# A minibinder against a polymerase nucleotidyl transferase domain-containing protein

A phenylalanine on one of the target's helices stood at the centre of the site, its ring surrounded by binder side chains. The target was a polymerase nucleotidyl transferase domain-containing protein, possibly just one domain of it, and the binder was an 80-residue minibinder. All structures and effects on binding here came from computational prediction, so they are presumably sensible estimates, but none was measured.

Target sequence: MATLDALKMLQEKQGDIRLLCEKHRVLSLGVFGSAATGRFNESSDLDFLVDFDPALTATEKAGAFFGLKEDLELMFSRPVDLVTVASLTNPYFRDSVLEERQPLYAA

Starting binder sequence: MSLLEKIIEVLKENGLDESEATIEKAADDFRVITIRDPEREGKPIEIGVIEEEDGVFVRATRLTERIVKILREMSKKLNQ

Modelled complex:
């Protein structure tokens, strides 16, 4: 029940998500956490795993990170956590995120 | 002193430890500091630390008196 609501919410915005990923030069975007595991409810944050175009400069990456986060928070009316692939340095958390991940966009 | 060590020093000088602030390396040249905001639960303040060829730049998602002070201190310290 809760997982279907999360997937439906994401599916309804699939075109808009694609446009945001193109806008911010995202290489890949996936969802993990409660939205991916069926524990999603009205108070849940959305957790996204993002990888940006490696050609972005540092200034462009910072703009993309904060801009994408803000755009997604507005789109879904809830807090968003963005986790980058580069930030996955703890092997237990990394393995959990990658196991849970469901793809939303790939460039 | 490394960039990370300088960031930690500025945060500590402003009373922010691991319970109130986290530092994430979002790319080789870009870090995000997340600071808990007691006035806006669930909406932390984020500081971007951006390494370019000509210097290290800092920006925040929201400004408070404390954050402005931190940004000034970081800008100075990180470009030493």
């Amino acid at each position: 029940m809760a997982t279907l609501d999360a997937l439906k919410m994401l599916q309804e915005k699939q075109g808009d998500i694609r446009l945001l990923c193109e806008k911010h030069r995202v290489l890949s975007l996936g969802v993990f956490g409660s939205a991916a595991t069926g524990r999603f409810n009205e108070s849940s944050d959305l957790d996204f795993l993002v990888d940006f175009d490696p050609a972005l400069t540092a200034t462009e990456k910072a703009g993309a990170f904060f801009g994408l986060k803000e755009d997604l928070e507005l789109m879904f009316s809830r807090p968003v956590d963005l986790v980058t692939v580069a930030s996955l340095t703890n092997p237990y958390f990394r393995d959990s995120v990658l196991e849970e991940r469901q793809p939303l966009y790939a460039a | 002193m490394s960039l990370l060590e300088k960031i930690i020093e500025v945060l500590k000088e402003n009373g922010l430890d691991e319970s109130e602030a986290t530092i994430e390396k979002a790319a080789d040249d870009f870090r995000v500091i997340t600071i808990r905001d007691p006035e806006r639960e669930g909406k932390p303040i984020e500081i971007g630390v951006i390494e370019e060829e000509d210097g290290v730049f800092v920006r925040a998602t929201r400004l408070t008196e404390r954050i402005v002070k931190i940004l000034r201190e970081m800008s100075k310290k990180l470009n030493q």

That central residue was target Phe66. In the starting model, binder Phe30 and Val32 lay against it and its neighbour Phe65, while binder Glu46 and Thr61 also touched its ring. Toward the start of the same helix, binder Asp29 paired with target Lys61, and binder Glu52 hydrogen-bonded to target Thr59. The binder's first strand ran past target Thr84 and Ser87. Each trial edited the running best, initially this design, and was compared with it.

## The face against the target helix

Trial 1 combined Asp29Met and Glu52Thr, and predicted affinity fell sharply. Binder Asp29, in a loop, had rested on target Ala58 and formed a salt bridge with Lys61. Binder Glu52, on the third strand, had hydrogen-bonded to both the backbone and side chain of target Thr59. Methionine has no charge and threonine has a shorter reach than glutamate, so either edit could have removed a polar anchor. The variant could not be placed reliably on the target.

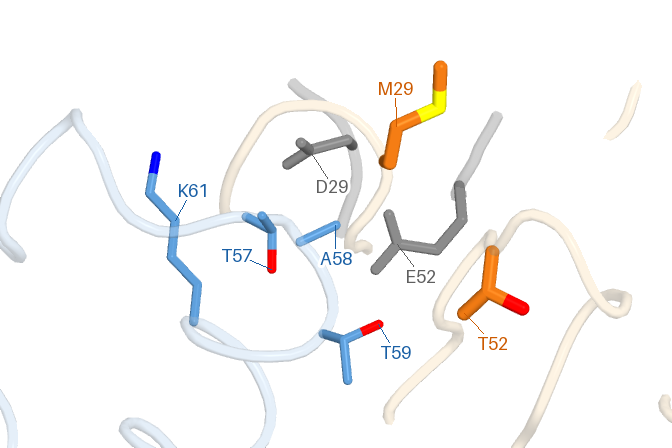
Asp29Met and Glu52Thr near target Thr57, Ala58, Thr59 and Lys61, with old side chains in gray, new ones in orange and target residues in blue. Each close-up shows one of several predicted models, with close polar atoms joined by dashes; only those that persist from model to model count as bonds in the text.

In trial 2, Phe30Tyr with Glu46Asp lowered predicted affinity greatly. Binder Phe30, on the second strand, had nestled against target Ala62, Phe65 and Phe66. Binder Glu46, on the third, had touched target Phe66 and paired with the charge of Lys69. An added hydroxyl may have suited the nonpolar patch poorly, or the shorter acid may have fallen short of the lysine. No dependable complex emerged to distinguish these possibilities.

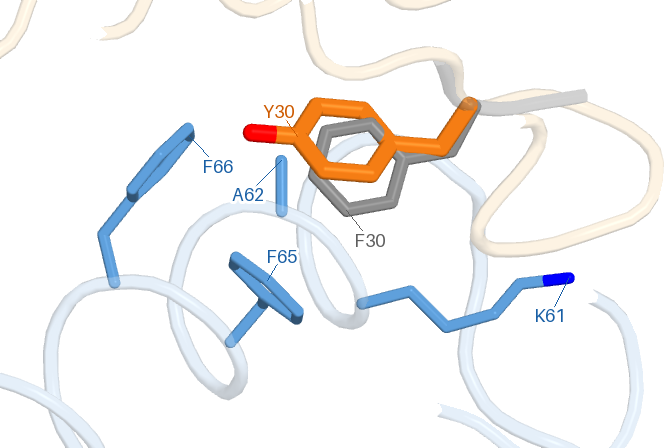
Phe30Tyr, laid onto the earlier design's pose, with target Lys61, Ala62, Phe65 and Phe66.

Phe30Leu and Ile47Val made up trial 3, and predicted affinity dropped steeply. Leucine kept binder position 30 hydrophobic but gave up the flat ring that had met the target's phenylalanines. Binder Ile47, on the third strand, had only grazed target Phe66. The lost ring was therefore the likelier cause, although the edits were not separated and the variant's position was uncertain.

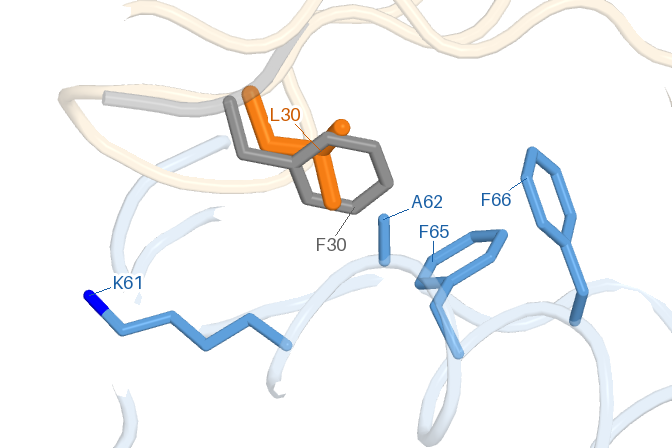
Phe30Leu beside target Lys61, Ala62, Phe65 and Phe66.

Trial 4 introduced Gly48Leu, which brought a large fall in predicted affinity. Binder Gly48 had sat on the third strand, just within reach of target Phe66. Having no side chain, glycine may have left the space that let the target helix approach the sheet. Leucine would plausibly have crowded that space, though the prediction was too uncertain to show a clash.

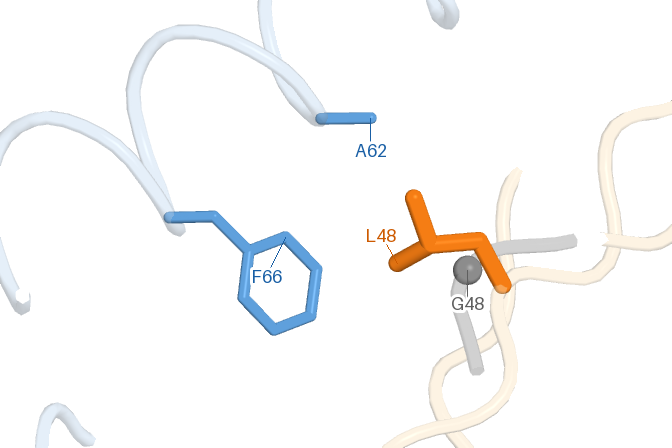
Gly48Leu with target Ala62 and Phe66.

With Asp29Val and Thr61Ile in trial 5, predicted affinity fell far below that of the running best. Valine could not replace the salt bridge from binder Asp29 to target Lys61. Binder Thr61, in a loop, had leaned on target Phe66, and isoleucine added bulk there while removing a hydroxyl. No clear binding arrangement was found, and the share of each edit remained unknown.

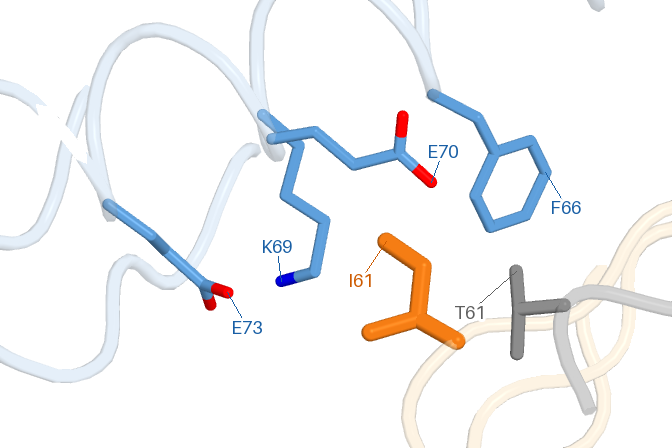
Thr61Ile near target Phe66, Lys69, Glu70 and Glu73.

## The first and second strands

Trial 6 made the single edit Lys25Leu, and predicted affinity fell. Binder Lys25, on the first strand, had made only glancing contact with target Thr84, Ala86 and Ser87. The leucine variant had no reliable placement, and those faint original contacts did not explain the loss.

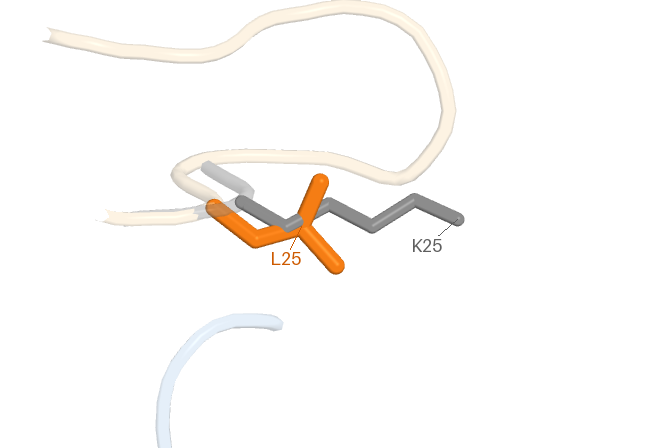
Lys25Leu on the binder, with no target residue close enough to be drawn.

Phe30Val, in trial 7, cut predicted affinity severely. Valine generally suits a strand, but it is much smaller than phenylalanine and probably could not span target Ala62, Phe65 and Phe66 as the ring had. The binder no longer settled convincingly on the target. Because this edit stood alone, it tied the loss directly to binder position 30.

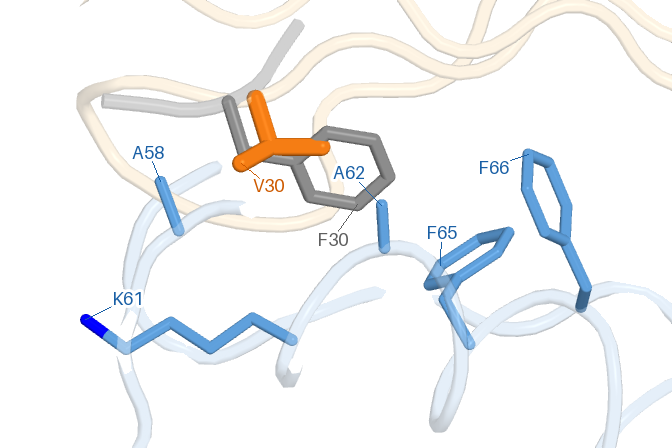
Phe30Val facing target Ala58, Lys61, Ala62, Phe65 and Phe66.

Trial 8 paired Glu24Gln with Lys25Leu, and predicted affinity rose sharply. Binder Glu24 had touched and hydrogen-bonded to target Ser87. Gln24 kept those contacts and added hydrogen bonds to the backbone of target Leu82 and Thr84, while binder Leu25 formed a main-chain hydrogen bond with the backbone of target Ser87.

Glutamine's amide can donate hydrogen bonds to backbone carbonyls, which a charged glutamate cannot, and this probably suited the edge of the target strand. Since Lys25Leu alone had lowered predicted affinity, the comparison pointed to Gln24 as the decisive change, at least alongside leucine. Both edits were carried forward in the new running best.

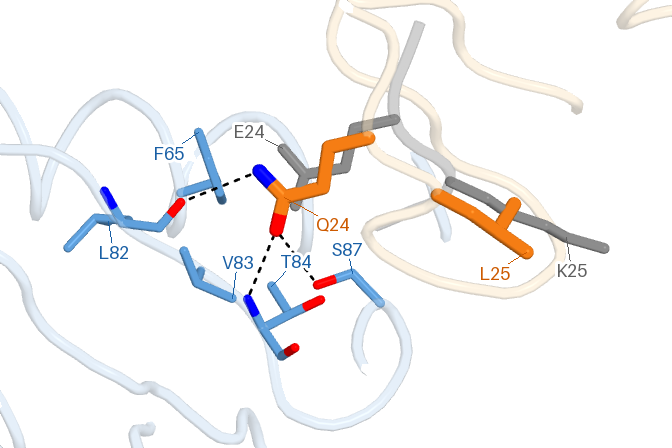
Glu24Gln and Lys25Leu with target Phe65, Leu82, Val83, Thr84 and Ser87.

In trial 9, Leu25Pro raised predicted affinity. Binder Pro25 rested against target Ser87, replacing the main-chain hydrogen bond that leucine had made. Proline lacks a backbone NH and often disrupts strands, but here its restricted geometry may have held the segment in a shape that suited the neighbouring contacts. The running best now carried Gln24 and Pro25.

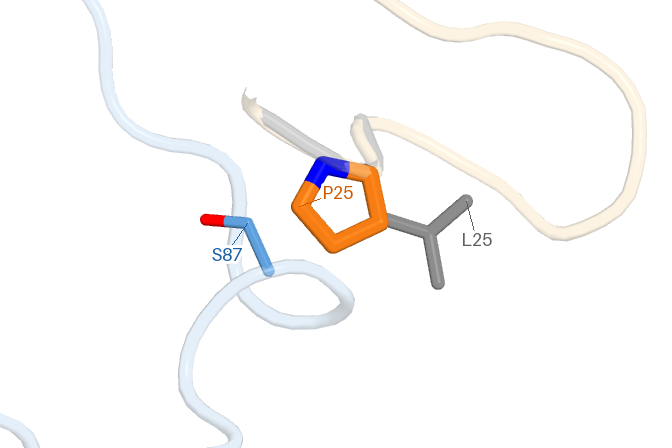
Leu25Pro next to target Ser87.

Glu18Tyr and Pro25Leu came together in trial 10, and predicted affinity fell a long way. Binder position 18, in a loop, had no lasting contact with the target as either residue. The restored Leu25 only brushed target Thr84, Ala86 and Ser87, with neither proline's packing nor its own earlier hydrogen bond. This agreed with a preference for proline, although the tyrosine could have contributed to the fall.

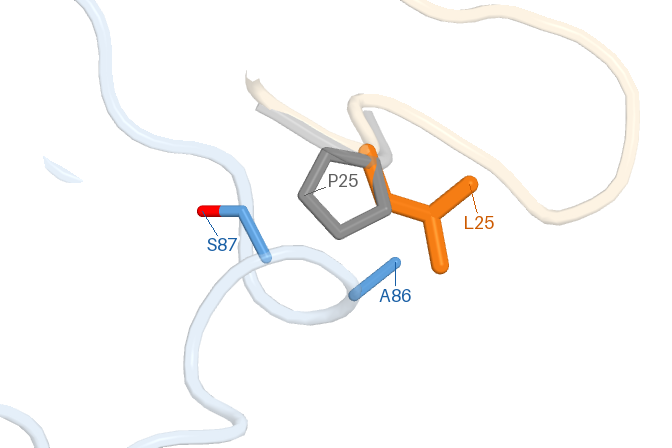
Pro25Leu near target Ala86 and Ser87.

## The rim of the aromatic patch

Trial 11 combined Glu18Tyr with Glu46Leu and left predicted affinity about level. Binder Tyr18 again made no persistent contact. In the running best, binder Glu46 lay against target Phe66 and Lys69 without the salt bridge seen at the start, and leucine preserved that packing. Binder Arg59 also came to rest on target Phe66. Packing seemed to matter more than charge at position 46, unless the two edits offset each other. Neither was kept.

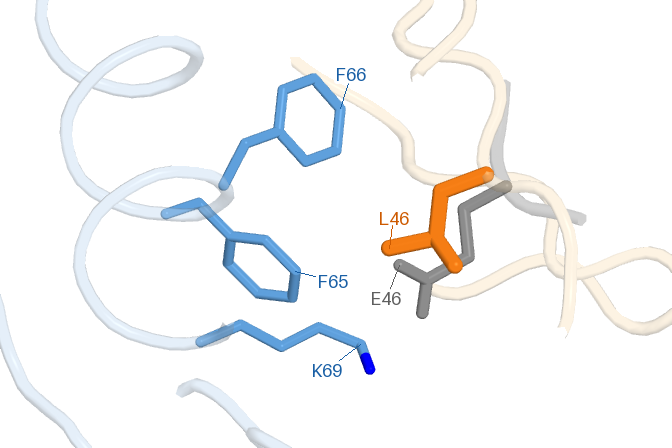
Glu46Leu beside target Phe65, Phe66 and Lys69.

Asp29Trp, in trial 12, sent predicted affinity steeply down. The tryptophan lay against target Ala58 and Lys61 but could not form aspartate's salt bridge. Farther away, binder Gln24 lost its hydrogen bond to the backbone of target Thr84 and its contacts with Ser87, suggesting that the bulky ring had shifted the binder. New packing of binder Glu52 on target Ala58, and of binder Arg59 on target Phe66, did not compensate.

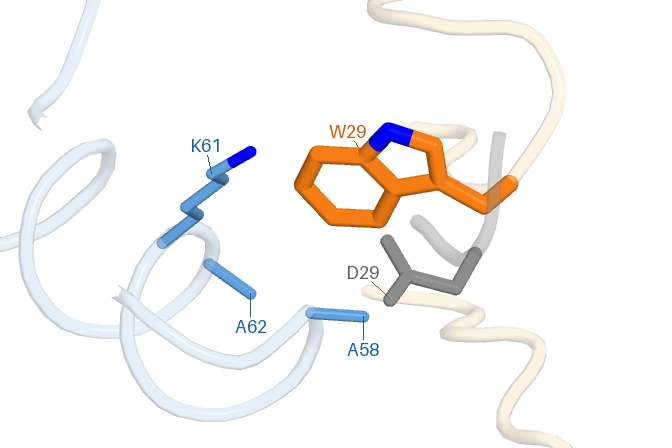
Asp29Trp with target Ala58, Lys61 and Ala62.

Trial 13 introduced Ala26Ser, and predicted affinity declined. The backbone of binder Ala26, on the first strand, had hydrogen-bonded to target Thr84, whereas serine only skimmed target Ala86 and Thr89. Binder Gln24 lost its hydrogen bonds to target Leu82, Thr84 and Ser87. In exchange, binder Ala27 made a main-chain hydrogen bond with target Ala86, and binder Asp28 touched that alanine and paired with target Lys61. One added hydroxyl appeared to have moved the strand into a less favorable alignment.

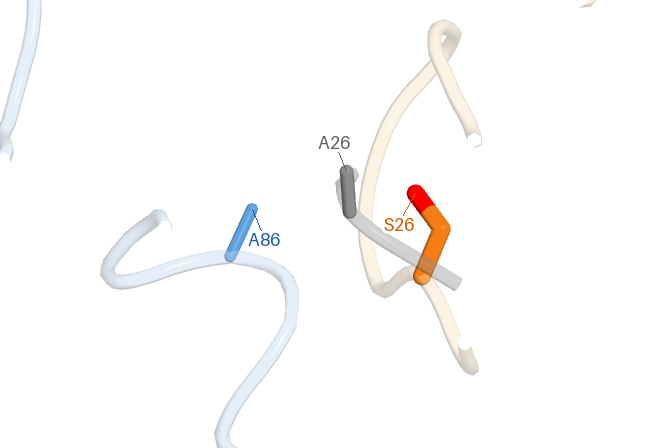
Ala26Ser near target Ala86, with the old binder laid onto the new pose.

After Asp29Glu and Arg59Glu in trial 14, predicted affinity was far lower. Glutamate kept the charge that had paired binder position 29 with target Lys61, but held it one carbon farther out. Binder Arg59, on the fourth strand, had been in marginal contact with target Gly63 and Phe66, and its charge was now reversed. Without a trustworthy model of the complex or separate edits, the effects of length and charge could not be disentangled.

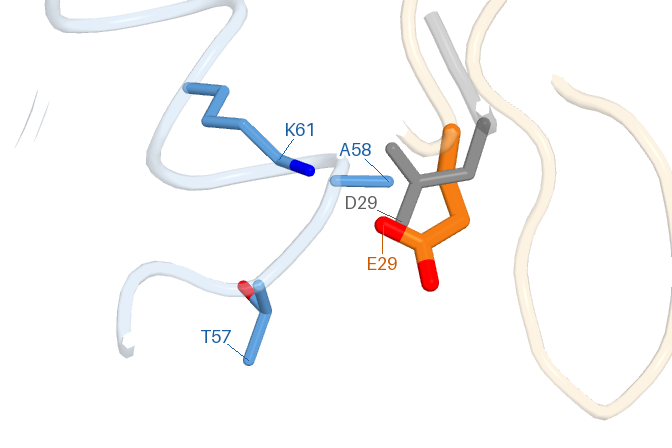
Asp29Glu, laid onto the earlier design's pose, with target Thr57, Ala58 and Lys61.

In trial 15, Glu52His lowered predicted affinity. Binder Glu52 had hydrogen-bonded to the backbone and side chain of target Thr59, which histidine scarcely reached. That threonine sat near the start of a helix, where exposed backbone NH groups commonly welcome a carboxylate. A mostly neutral, rigid ring was probably a poorer partner for them.

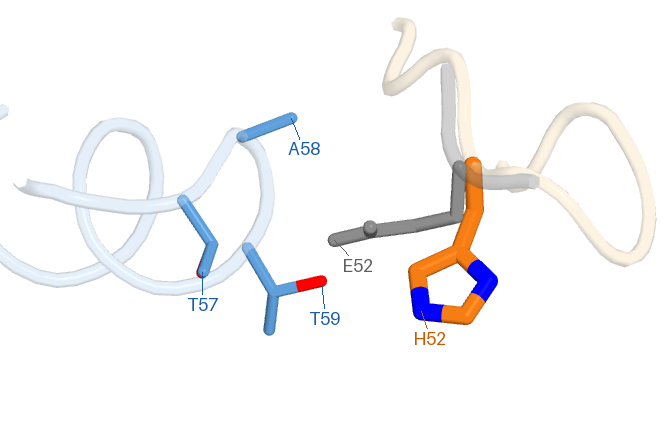
Glu52His near target Thr57, Ala58 and Thr59.

Trial 16 made the edit Asp29Ile, and predicted affinity fell heavily. A branched hydrocarbon replaced the binder acid that had touched target Ala58 and paired with Lys61, and the resulting complex was poorly defined. Together with the tryptophan result, this suggested that nonpolar contact could not stand in for the salt bridge. Aspartate may also have suited the shape of the binder's loop.

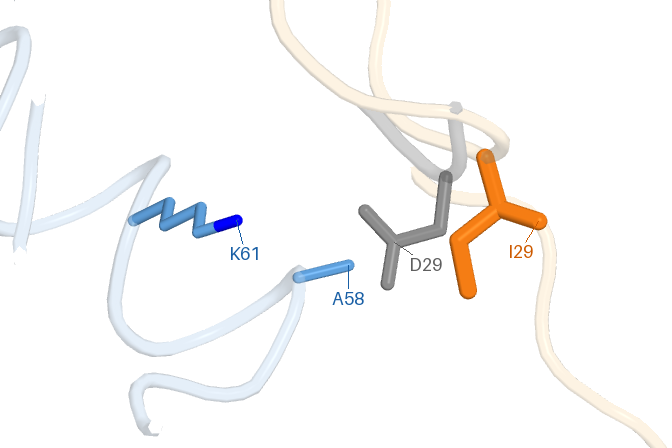
Asp29Ile beside target Ala58 and Lys61.

Ala26Tyr and Glu51Asp, in trial 17, produced a large drop in predicted affinity. Binder Tyr26 lay against target Phe65 and Thr84, but the backbone hydrogen bond from position 26 to Thr84 disappeared, as did the bond from binder Gln24 to that threonine's backbone. Binder position 51, on the third strand, only grazed target Ala58 before and after. The contacts thus pointed toward the tyrosine disturbing the first strand, though its effect was not isolated.

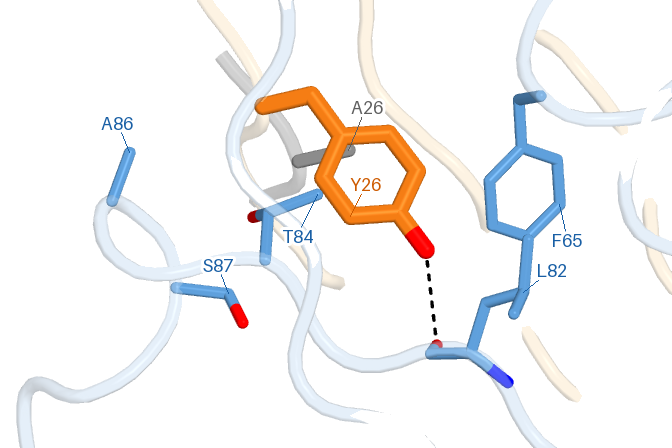
Ala26Tyr with target Phe65, Leu82, Thr84, Ala86 and Ser87.

Trial 18 joined Phe30Ile with Arg59Tyr, and predicted affinity fell sharply. In the running best, binder Phe30 had contacted target Lys61, Ala62, Phe65 and Phe66, while binder Arg59 had only skirted target Gly63 and Phe66. The variant found no convincing position on the target. Loss of the phenyl ring was a plausible cause, given the result with valine, but a cost from Tyr59 could not be excluded.

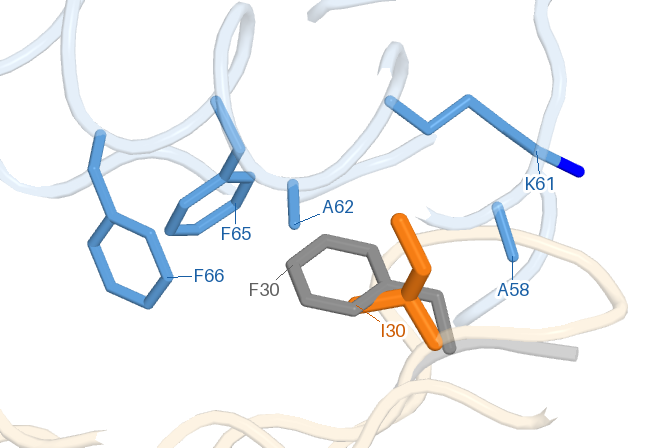
Phe30Ile, laid onto the earlier design's pose, with target Ala58, Lys61, Ala62, Phe65 and Phe66.

## The whole interface

The best design overall came from trial 9. It differed from the start by Glu24Gln and Lys25Pro, and its predicted affinity was far higher, with a confidently modelled interface.

Final binder sequence: MSLLEKIIEVLKENGLDESEATIQPAADDFRVITIRDPEREGKPIEIGVIEEEDGVFVRATRLTERIVKILREMSKKLNQ

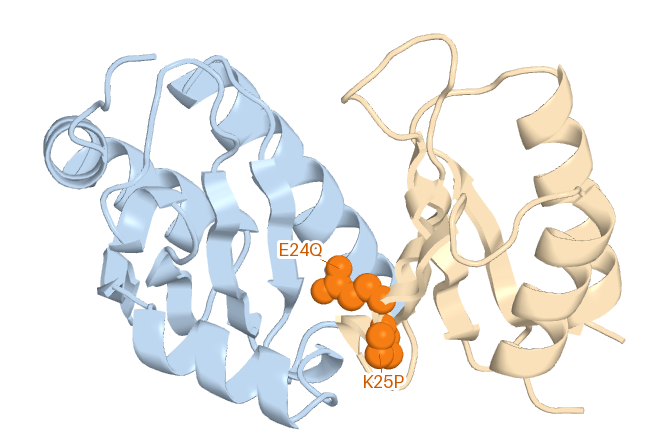
The final complex, with the target in pale blue, the binder in pale orange and the side chains of Glu24Gln and Lys25Pro as orange spheres.

The predictions favored a close-fitting hydrophobic centre. Binder Phe30 and Val32 covered target Phe65 and Phe66, supported by binder Glu46 and Thr61, while binder Ile50 lay against target Ala58, Thr59 and Ala62. Phenylalanine was preferred at binder position 30 and glycine over leucine at 48, whereas position 46 appeared to accept either glutamate or leucine.

Around that centre, they favored specific polar partners on the binder: Asp29 for target Lys61, Glu52 for target Thr59, and the amide of Gln24 for target Ser87 and the backbone of Leu82 and Thr84. Beside that glutamine, a rigid Pro25 and a small Ala26 fared best. The changes to avoid, by these predictions, were shrinking the ring at 30, filling the space at 48, replacing the acids at 29 or 52, and adding polarity or probably bulk at 26, even where such edits created new contacts.